Scientist: The target is a DUF4878 domain-containing protein from Thermocrispum.

Target sequence: MAGIAGVLTACGAAEQPDGARTAADSGEAAAAADPVKQVQNKTVDSKQRDREKVVRVIDDFHRAVDRGDGKRACALLTSTLRDVYAMNPGASNCAEGVEYTHEQLNGAKMSALKVAPEDVRVKGREAIVSHKLIAKRNHTKASATDSYNLVRSGGTWKIDYVG

Starting minibinder: FIEELKRIFKKIRKDEEDDDDDDDEEFLIERLKKKAFFKILAVVKAVKNDPKNKELRKKLKRIRALLQGQHGFLPNYLINLIDKLLEEEEEES

A model of the two together, with the target as the first chain:
């Protein structure tokens, strides 16, 4: 008789960012649902895994910015984009630049933006998430919605451009 | 240089009106966006390293005007950086 579930409840509830999201970290856990392990279509499976990874990188970046966690957010950026954040006045590095950006959001939540794997286009080591697809999913205007560009290096996807 | 940026931004705007979903064309447009961004970033870095250079400052002012016609996080972020760089140089006249 083990009370396994009781331990998890204490952790998540105590650390809330802003009272809007007591369960914000609960969902994303884990490995995607069992993929059935189909070997019939390796190229399609590989791109699907890449698309899923891209979505996680974007979501992880948004959540890190929302928390003001500059160190984690910068780990998800390419070195070029990290250099841009490091140019923020008063910033000594990318993390401080991201923390400044967090303050400029003034409570807006980037993690509210919904992106799904089918929104991602992958071509070799490049990926884009089109502002038109993002706008459709989020019921926003395409002209006010940004595209995301990511690159893969060493098996890791990083955000290279947002605009 | 500035004319190249104008052509890039014009092409980006034209493609948005074209409603074309070709994957290769989408990647081409996004690469053009990044190309423009990297060119602008190089000028920003050059001004930081040589803040009294009048030619670079004039180029930066023109770049700022082009960025005001764009939407998105990075164009706005660059505008803020450019404004701070131009403000510092104005004090030194």
């Amino acid at each position: 008789m083990a009370g396994i579930a009781g331990v998890l409840t204490a952790c998540g509830a105590a650390e809330q960012p802003d009272g809007a999201r007591t369960a914000a970290d609960s969902g994303e856990a884990a490995a995607a649902a069992d993929p059935v392990k189909q070997v019939q279509n390796k190229t399609v499976d590989s791109k699907q895994r890449d698309r899923e990874k891209v979505v996680r990188v974007i979501d992880d970046f948004h959540r890190a910015v929302d928390r003001g966690d500059g160190k984690r957010a910068c780990a998800l950026l390419t070195s070029t984009l990290r250099d841009v954040y490091a140019m923020n006045p008063g910033a000594s590095n990318c993390a401080e630049g991201v923390e400044y950006t967090h303050e400029q959001l003034n409570g807006a939540k980037m993690s509210a933006l919904k992106v799904a794997p089918e929104d991602v286009r992958v071509k070799g080591r490049e990926a884009i998430v089109s502002h038109k697809l993002i706008a459709k999913r989020n019921h926003t205007k395409a002209s006010a919605t940004d595209s995301y560009n990511l690159v893969r290096s060493g098996g890791t996807w990083k955000i290279d451009y947002v605009g | 240089f500035i004319e190249e940026l104008k052509r890039i931004f014009k092409k980006i705007r034209k493609d948005e009106e074209d409603d074309d979903d070709d994957d290769d064309e989408e990647f081409l447009i996004e690469r053009l966006k990044k190309k423009a961004f990297f060119k602008i970033l190089a000028v920003v870095k050059a001004v930081k390293n040589d803040p009294k250079n009048k030619e670079l400052r004039k180029k930066l002012k023109r770049i700022r005007a082009l960025l005001q016609g764009q939407h998105g996080f990075l164009p706005n972020y660059l505008i803020n950086l450019i404004d701070k760089l131009l403000e510092e140089e104005e004090e030194e006249s």

Colleague: All structures and outcomes here are computed, and none is confirmed by experiment.

Scientist: What do the binder mutations F73->Q and L81->V do?

Colleague: They are predicted to be tolerated. Glutamine gives up the ring's contact with target Y85, and hydrogen bonding shifts from target D146 to the backbone of A144. The shorter valine loses target M87, which binder V44 picks up. The starting design remains the incumbent, our best so far and the basis for the next mutant.

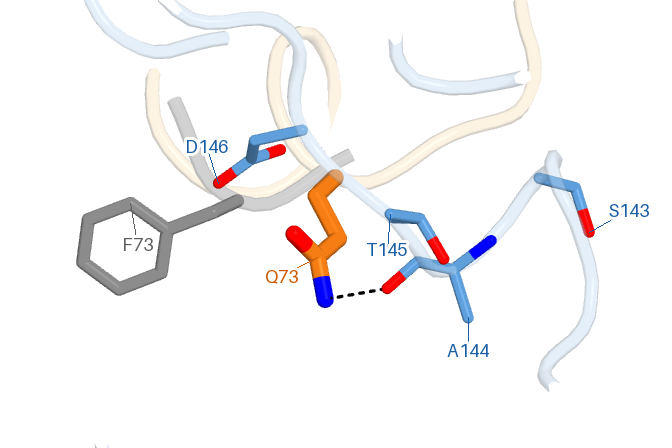
F73->Q near target S143 to D146, with the old side chain gray, the new one orange and target residues blue. These views use one predicted model apiece and draw its polar contacts as dashes; the description keeps to bonds found in a majority of the models.

Scientist: What about E30->D with L74->P?

Colleague: Predicted binding is essentially unchanged, so the incumbent stays. Aspartate keeps the hydrogen bond to target N149 but not to S147. Proline abandons leucine's hydrophobic contacts with target L81, Y161 and V162, and binder F73 and Y77 lose hydrogen bonds. The contacts don't explain why this costs so little.

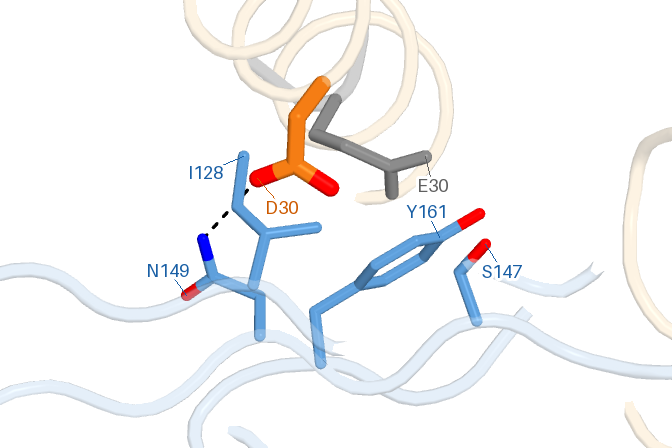
E30->D beside target I128, S147 and N149.

Scientist: And K33->N with H71->T?

Colleague: Predicted affinity decreases sharply, and both are dropped. In the incumbent, K33 lies against target Y161 and hydrogen-bonds to the backbone of G163, while binder H71 touches target S143. The mutant cannot be placed reliably, so its contacts are unknown and either mutation could be responsible.

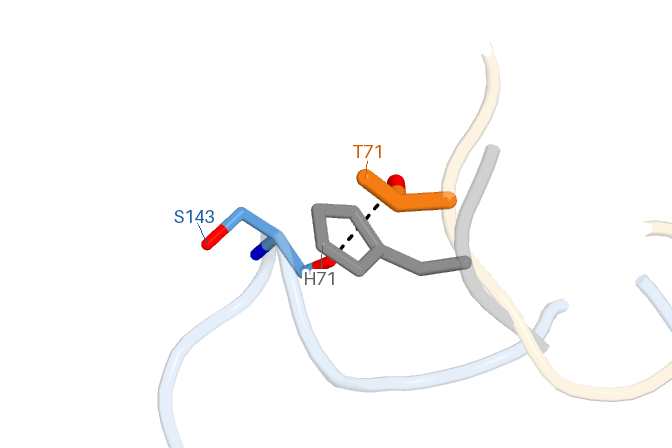
H71->T with target S143.

Scientist: How do H71->R and K84->Y fare?

Colleague: Predicted binding is improved, making this the incumbent. Arginine keeps the contact with target S143, reaches H131, hydrogen-bonds to the backbones of S143 and T145, and forms a salt bridge with D146. Its long, positive side chain plausibly suits this loop's carbonyls and acidic group. Tyrosine rests on target P89 as lysine did, though its contribution can't be separated.

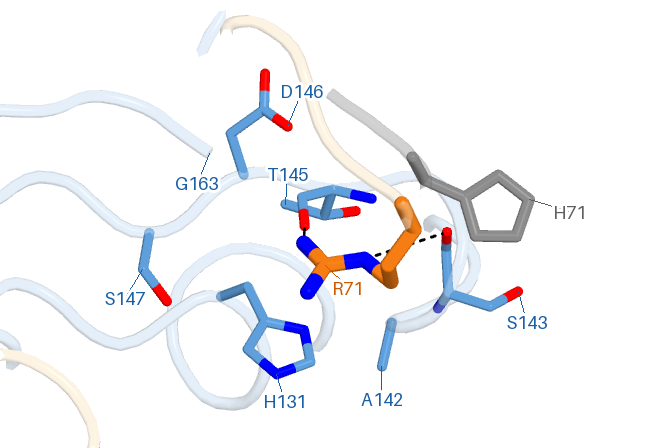
H71->R among target H131, S143, T145 and D146.

Scientist: What happens with D18->N and Y84->Q?

Colleague: The pair is predicted to be tolerated, but isn't kept. Binder position 18 loses its backbone hydrogen bond to target K132, and glutamine only grazes target P89. Neither old contact appears essential.

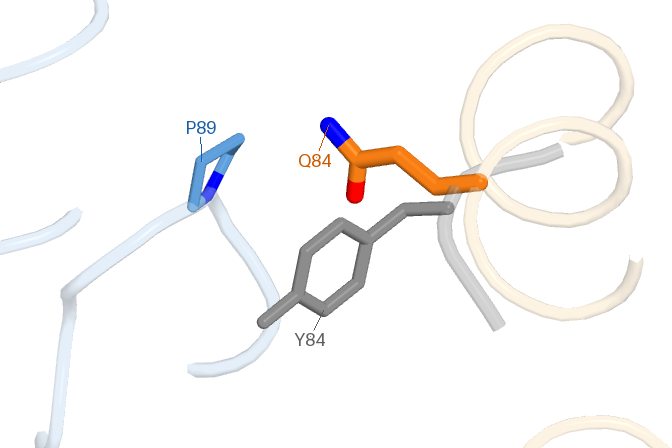
Y84->Q beside target P89.

Scientist: And E30->R with F38->V?

Colleague: Predicted affinity is about the same, and the incumbent stands. Arginine trades the hydrogen bond to target N149 for salt bridges with E126 and D160, acidic neighbours that may accommodate the charge reversal. The smaller valine retains little of phenylalanine's contact with target T80.

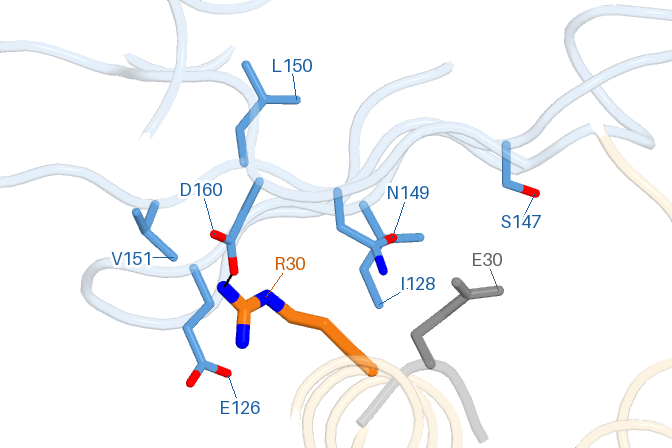
E30->R near target E126, I128, N149 and D160.

Scientist: What about D23->W and E30->S?

Colleague: Predicted binding is again unchanged, so neither carries forward. Tryptophan lies against target R121 in place of a salt bridge. Serine still touches target I128 and hydrogen-bonds to N149, suggesting that binder position 30 needs neither length nor charge.

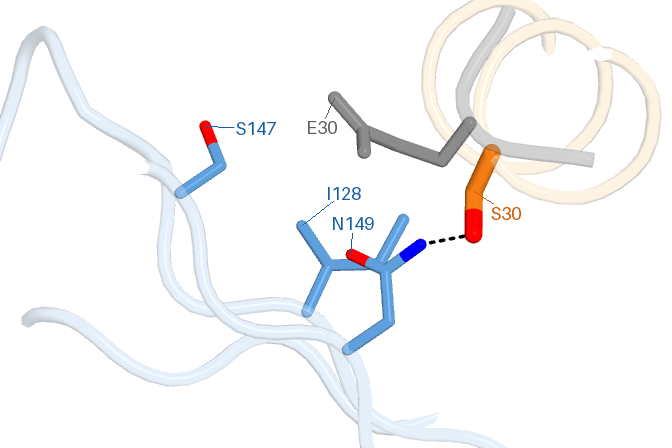
E30->S beside target I128, S147 and N149.

Scientist: How about D22->E with E26->K?

Colleague: They are predicted to be tolerated, leaving the incumbent in place. Binder position 22 loses a faint contact with target R121. Lysine cannot keep glutamate's salt bridge to that arginine and only skims target I128, so the bridge seems dispensable.

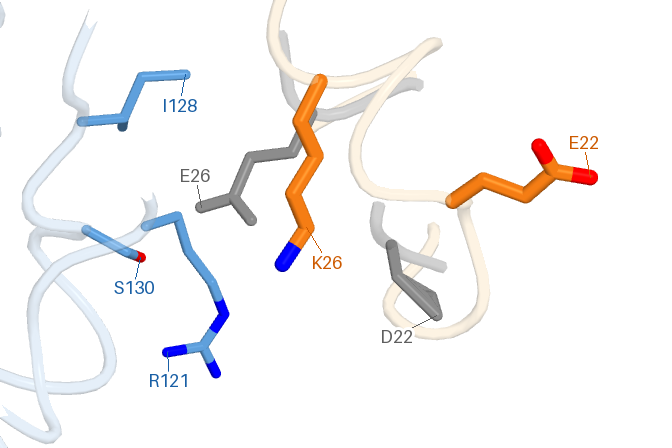
E26->K and D22->E with target R121, I128 and S130.

Scientist: What do D19->S and F37->Y do?

Colleague: This mutant is expected to be a weaker binder and is set aside. Binder F37 nestles against target L81, V84 and Y161, whereas tyrosine keeps only Y161. Its hydroxyl may fit poorly in that hydrophobic patch. Serine loses just a marginal contact with target K132, but could share the blame.

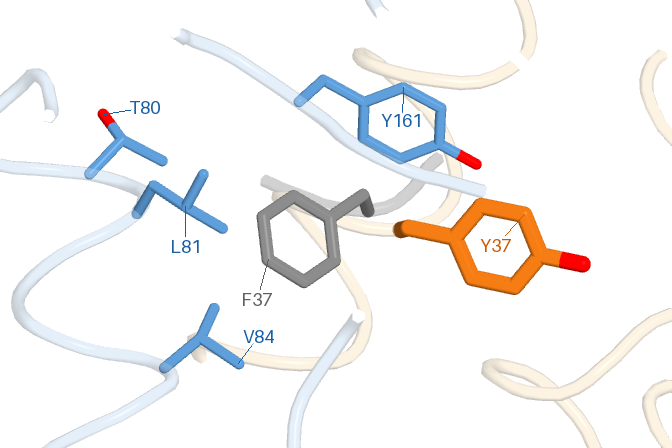
F37->Y among target T80, L81, V84 and Y161.

Scientist: And E26->A with Y77->F?

Colleague: Predicted affinity increases, and both join the incumbent. Without its hydroxyl, the ring at 77 loses a hydrogen bond to target N88 but keeps V84 and adds M87, nonpolar partners that may prefer phenylalanine. Alanine gives up the salt bridge to target R121, while binder D15 and D21 gain polar contacts with target K132. Neither mutation can be credited alone.

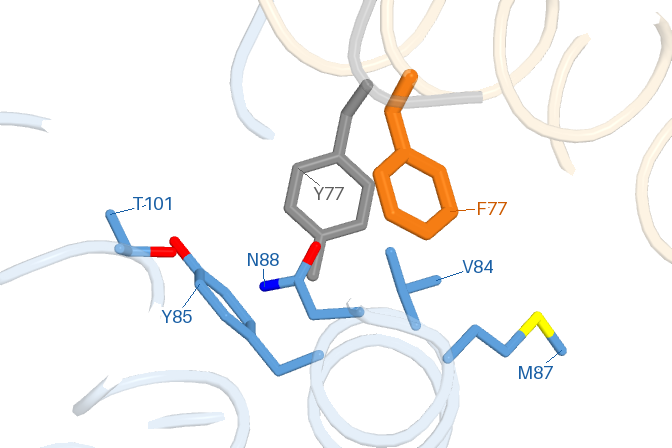
Y77->F near target V84, M87 and N88.

Scientist: What about D21->V and L78->A?

Colleague: The pair is predicted to be advantageous and carries forward. Valine exchanges a salt bridge with target K132 for packing against K132 and L133, so a nonpolar group may suit their hydrocarbon portions. Binder position 78 has no consistent target contact before or after, so contacts can't explain any part it plays.

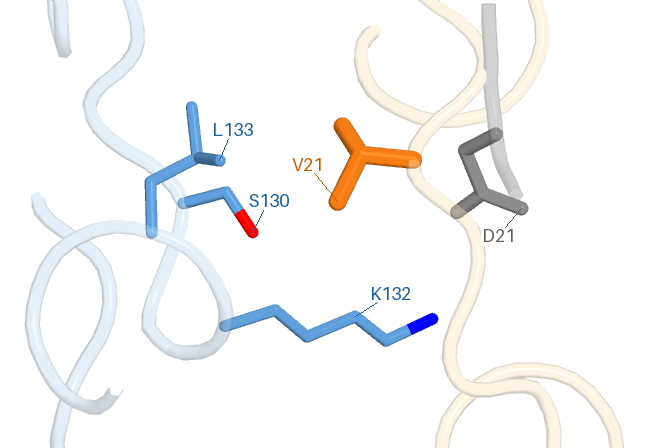
D21->V beside target S130, K132 and L133.

Scientist: How do D15->W and F73->L fare?

Colleague: Predicted binding is greatly reduced, so the incumbent stays. Tryptophan lies against target H131 and K132 but forfeits the salt bridge to K132. Leucine keeps the backbone hydrogen bond to target D146 but loses the ring's contacts with Y85, T101 and V162. Either loss could matter, though glutamine at 73 is tolerated in an earlier background, so the ring isn't always required.

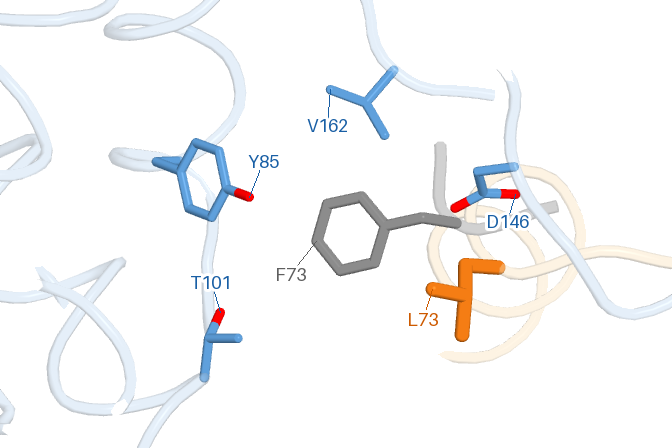
F73->L among target Y85, T101, D146 and V162.

Scientist: And D19->L with K33->F?

Colleague: They are predicted to be severely damaging and are discarded. Phenylalanine still meets target Y161 but cannot donate lysine's hydrogen bond to the G163 backbone. Leucine, like aspartate, only brushes target K132, yet binder D15 loses its salt bridge there and binder V21 its packing. Both mutants replacing K33 fare very badly, suggesting that the lysine matters, although neither isolates it.

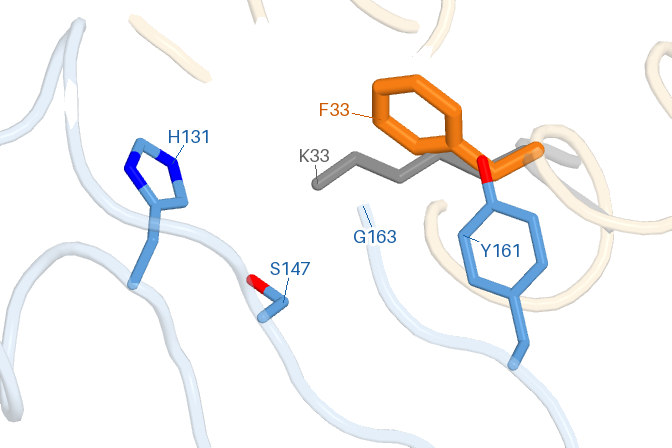
K33->F near target Y161 and G163.

Scientist: What happens with D18->K and P75->F?

Colleague: This mutant is expected to be a stronger binder and becomes the incumbent. Lysine keeps the backbone hydrogen bond to target K132, and phenylalanine, like proline, hardly reaches target Y161. Those contacts don't explain the gain. It may be indirect, since binder V21, F38 and L81 add contacts with target S130, V84 and P89, respectively.

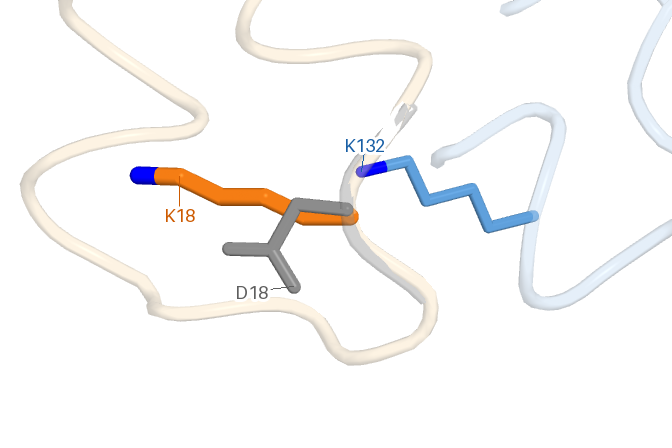
D18->K beside target K132.

Scientist: What about V44->I with K48->M?

Colleague: Predicted binding is unchanged, and neither is kept. Both positions remain at the fringe of target M87, so the extra hydrophobicity finds little to cover. Binder L81 and Y84 also lose contact with target P89.

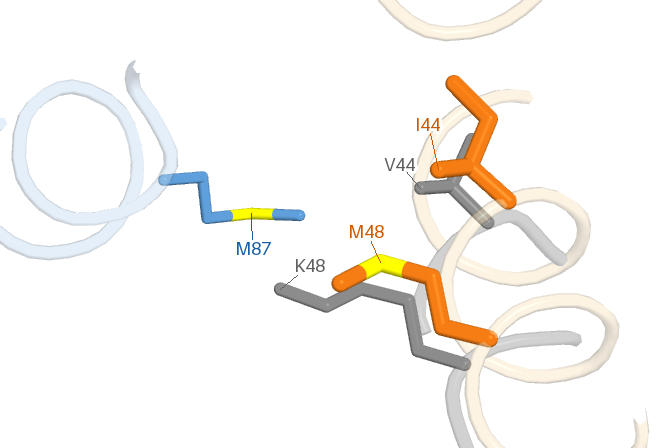
V44->I and K48->M near target M87.

Scientist: Which design is best overall?

Colleague: The incumbent, carrying D18->K, D21->V, E26->A, H71->R, P75->F, Y77->F, L78->A and K84->Y. Its predicted binding is greatly improved over the start, and its interface is modelled with confidence.

Final sequence: FIEELKRIFKKIRKDEEKDDVDDDEAFLIERLKKKAFFKILAVVKAVKNDPKNKELRKKLKRIRALLQGQRGFLFNFAINLIDYLLEEEEEES

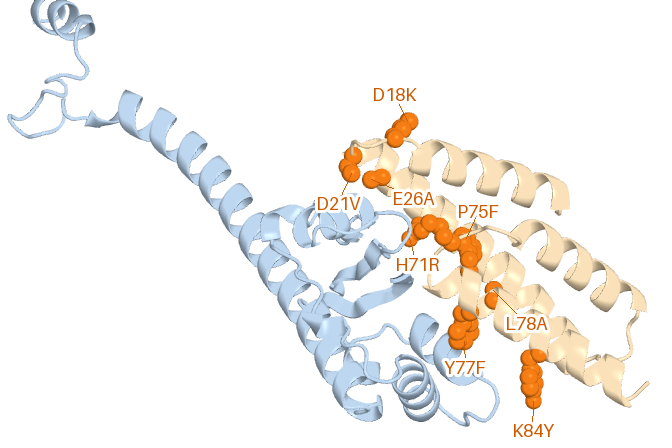
The final complex, with the target pale blue, the binder pale orange and side chains that differ from the start as orange spheres.

Scientist: So what does this target want from a binder?

Colleague: The predictions favor hydrophobic side chains, binder F37, F38, L41, F73, L74, F77 and L81, over the target surface around V84, M87, Y161 and V162. Binder F27 covers the target strands around I128, and a small nonpolar residue at 21 suits target K132 and L133.

Among polar residues, they favor arginine at binder position 71 for target D146 and the nearby backbone, lysine at 33 for target G163, and possibly aspartate at 15 for target K132. Binder positions 26 and 30 accept varied size and charge. With the caution that all mutations come in pairs, the predictions argue against replacing binder K33, adding a hydroxyl to F37, or combining tryptophan at 15 with leucine at 73.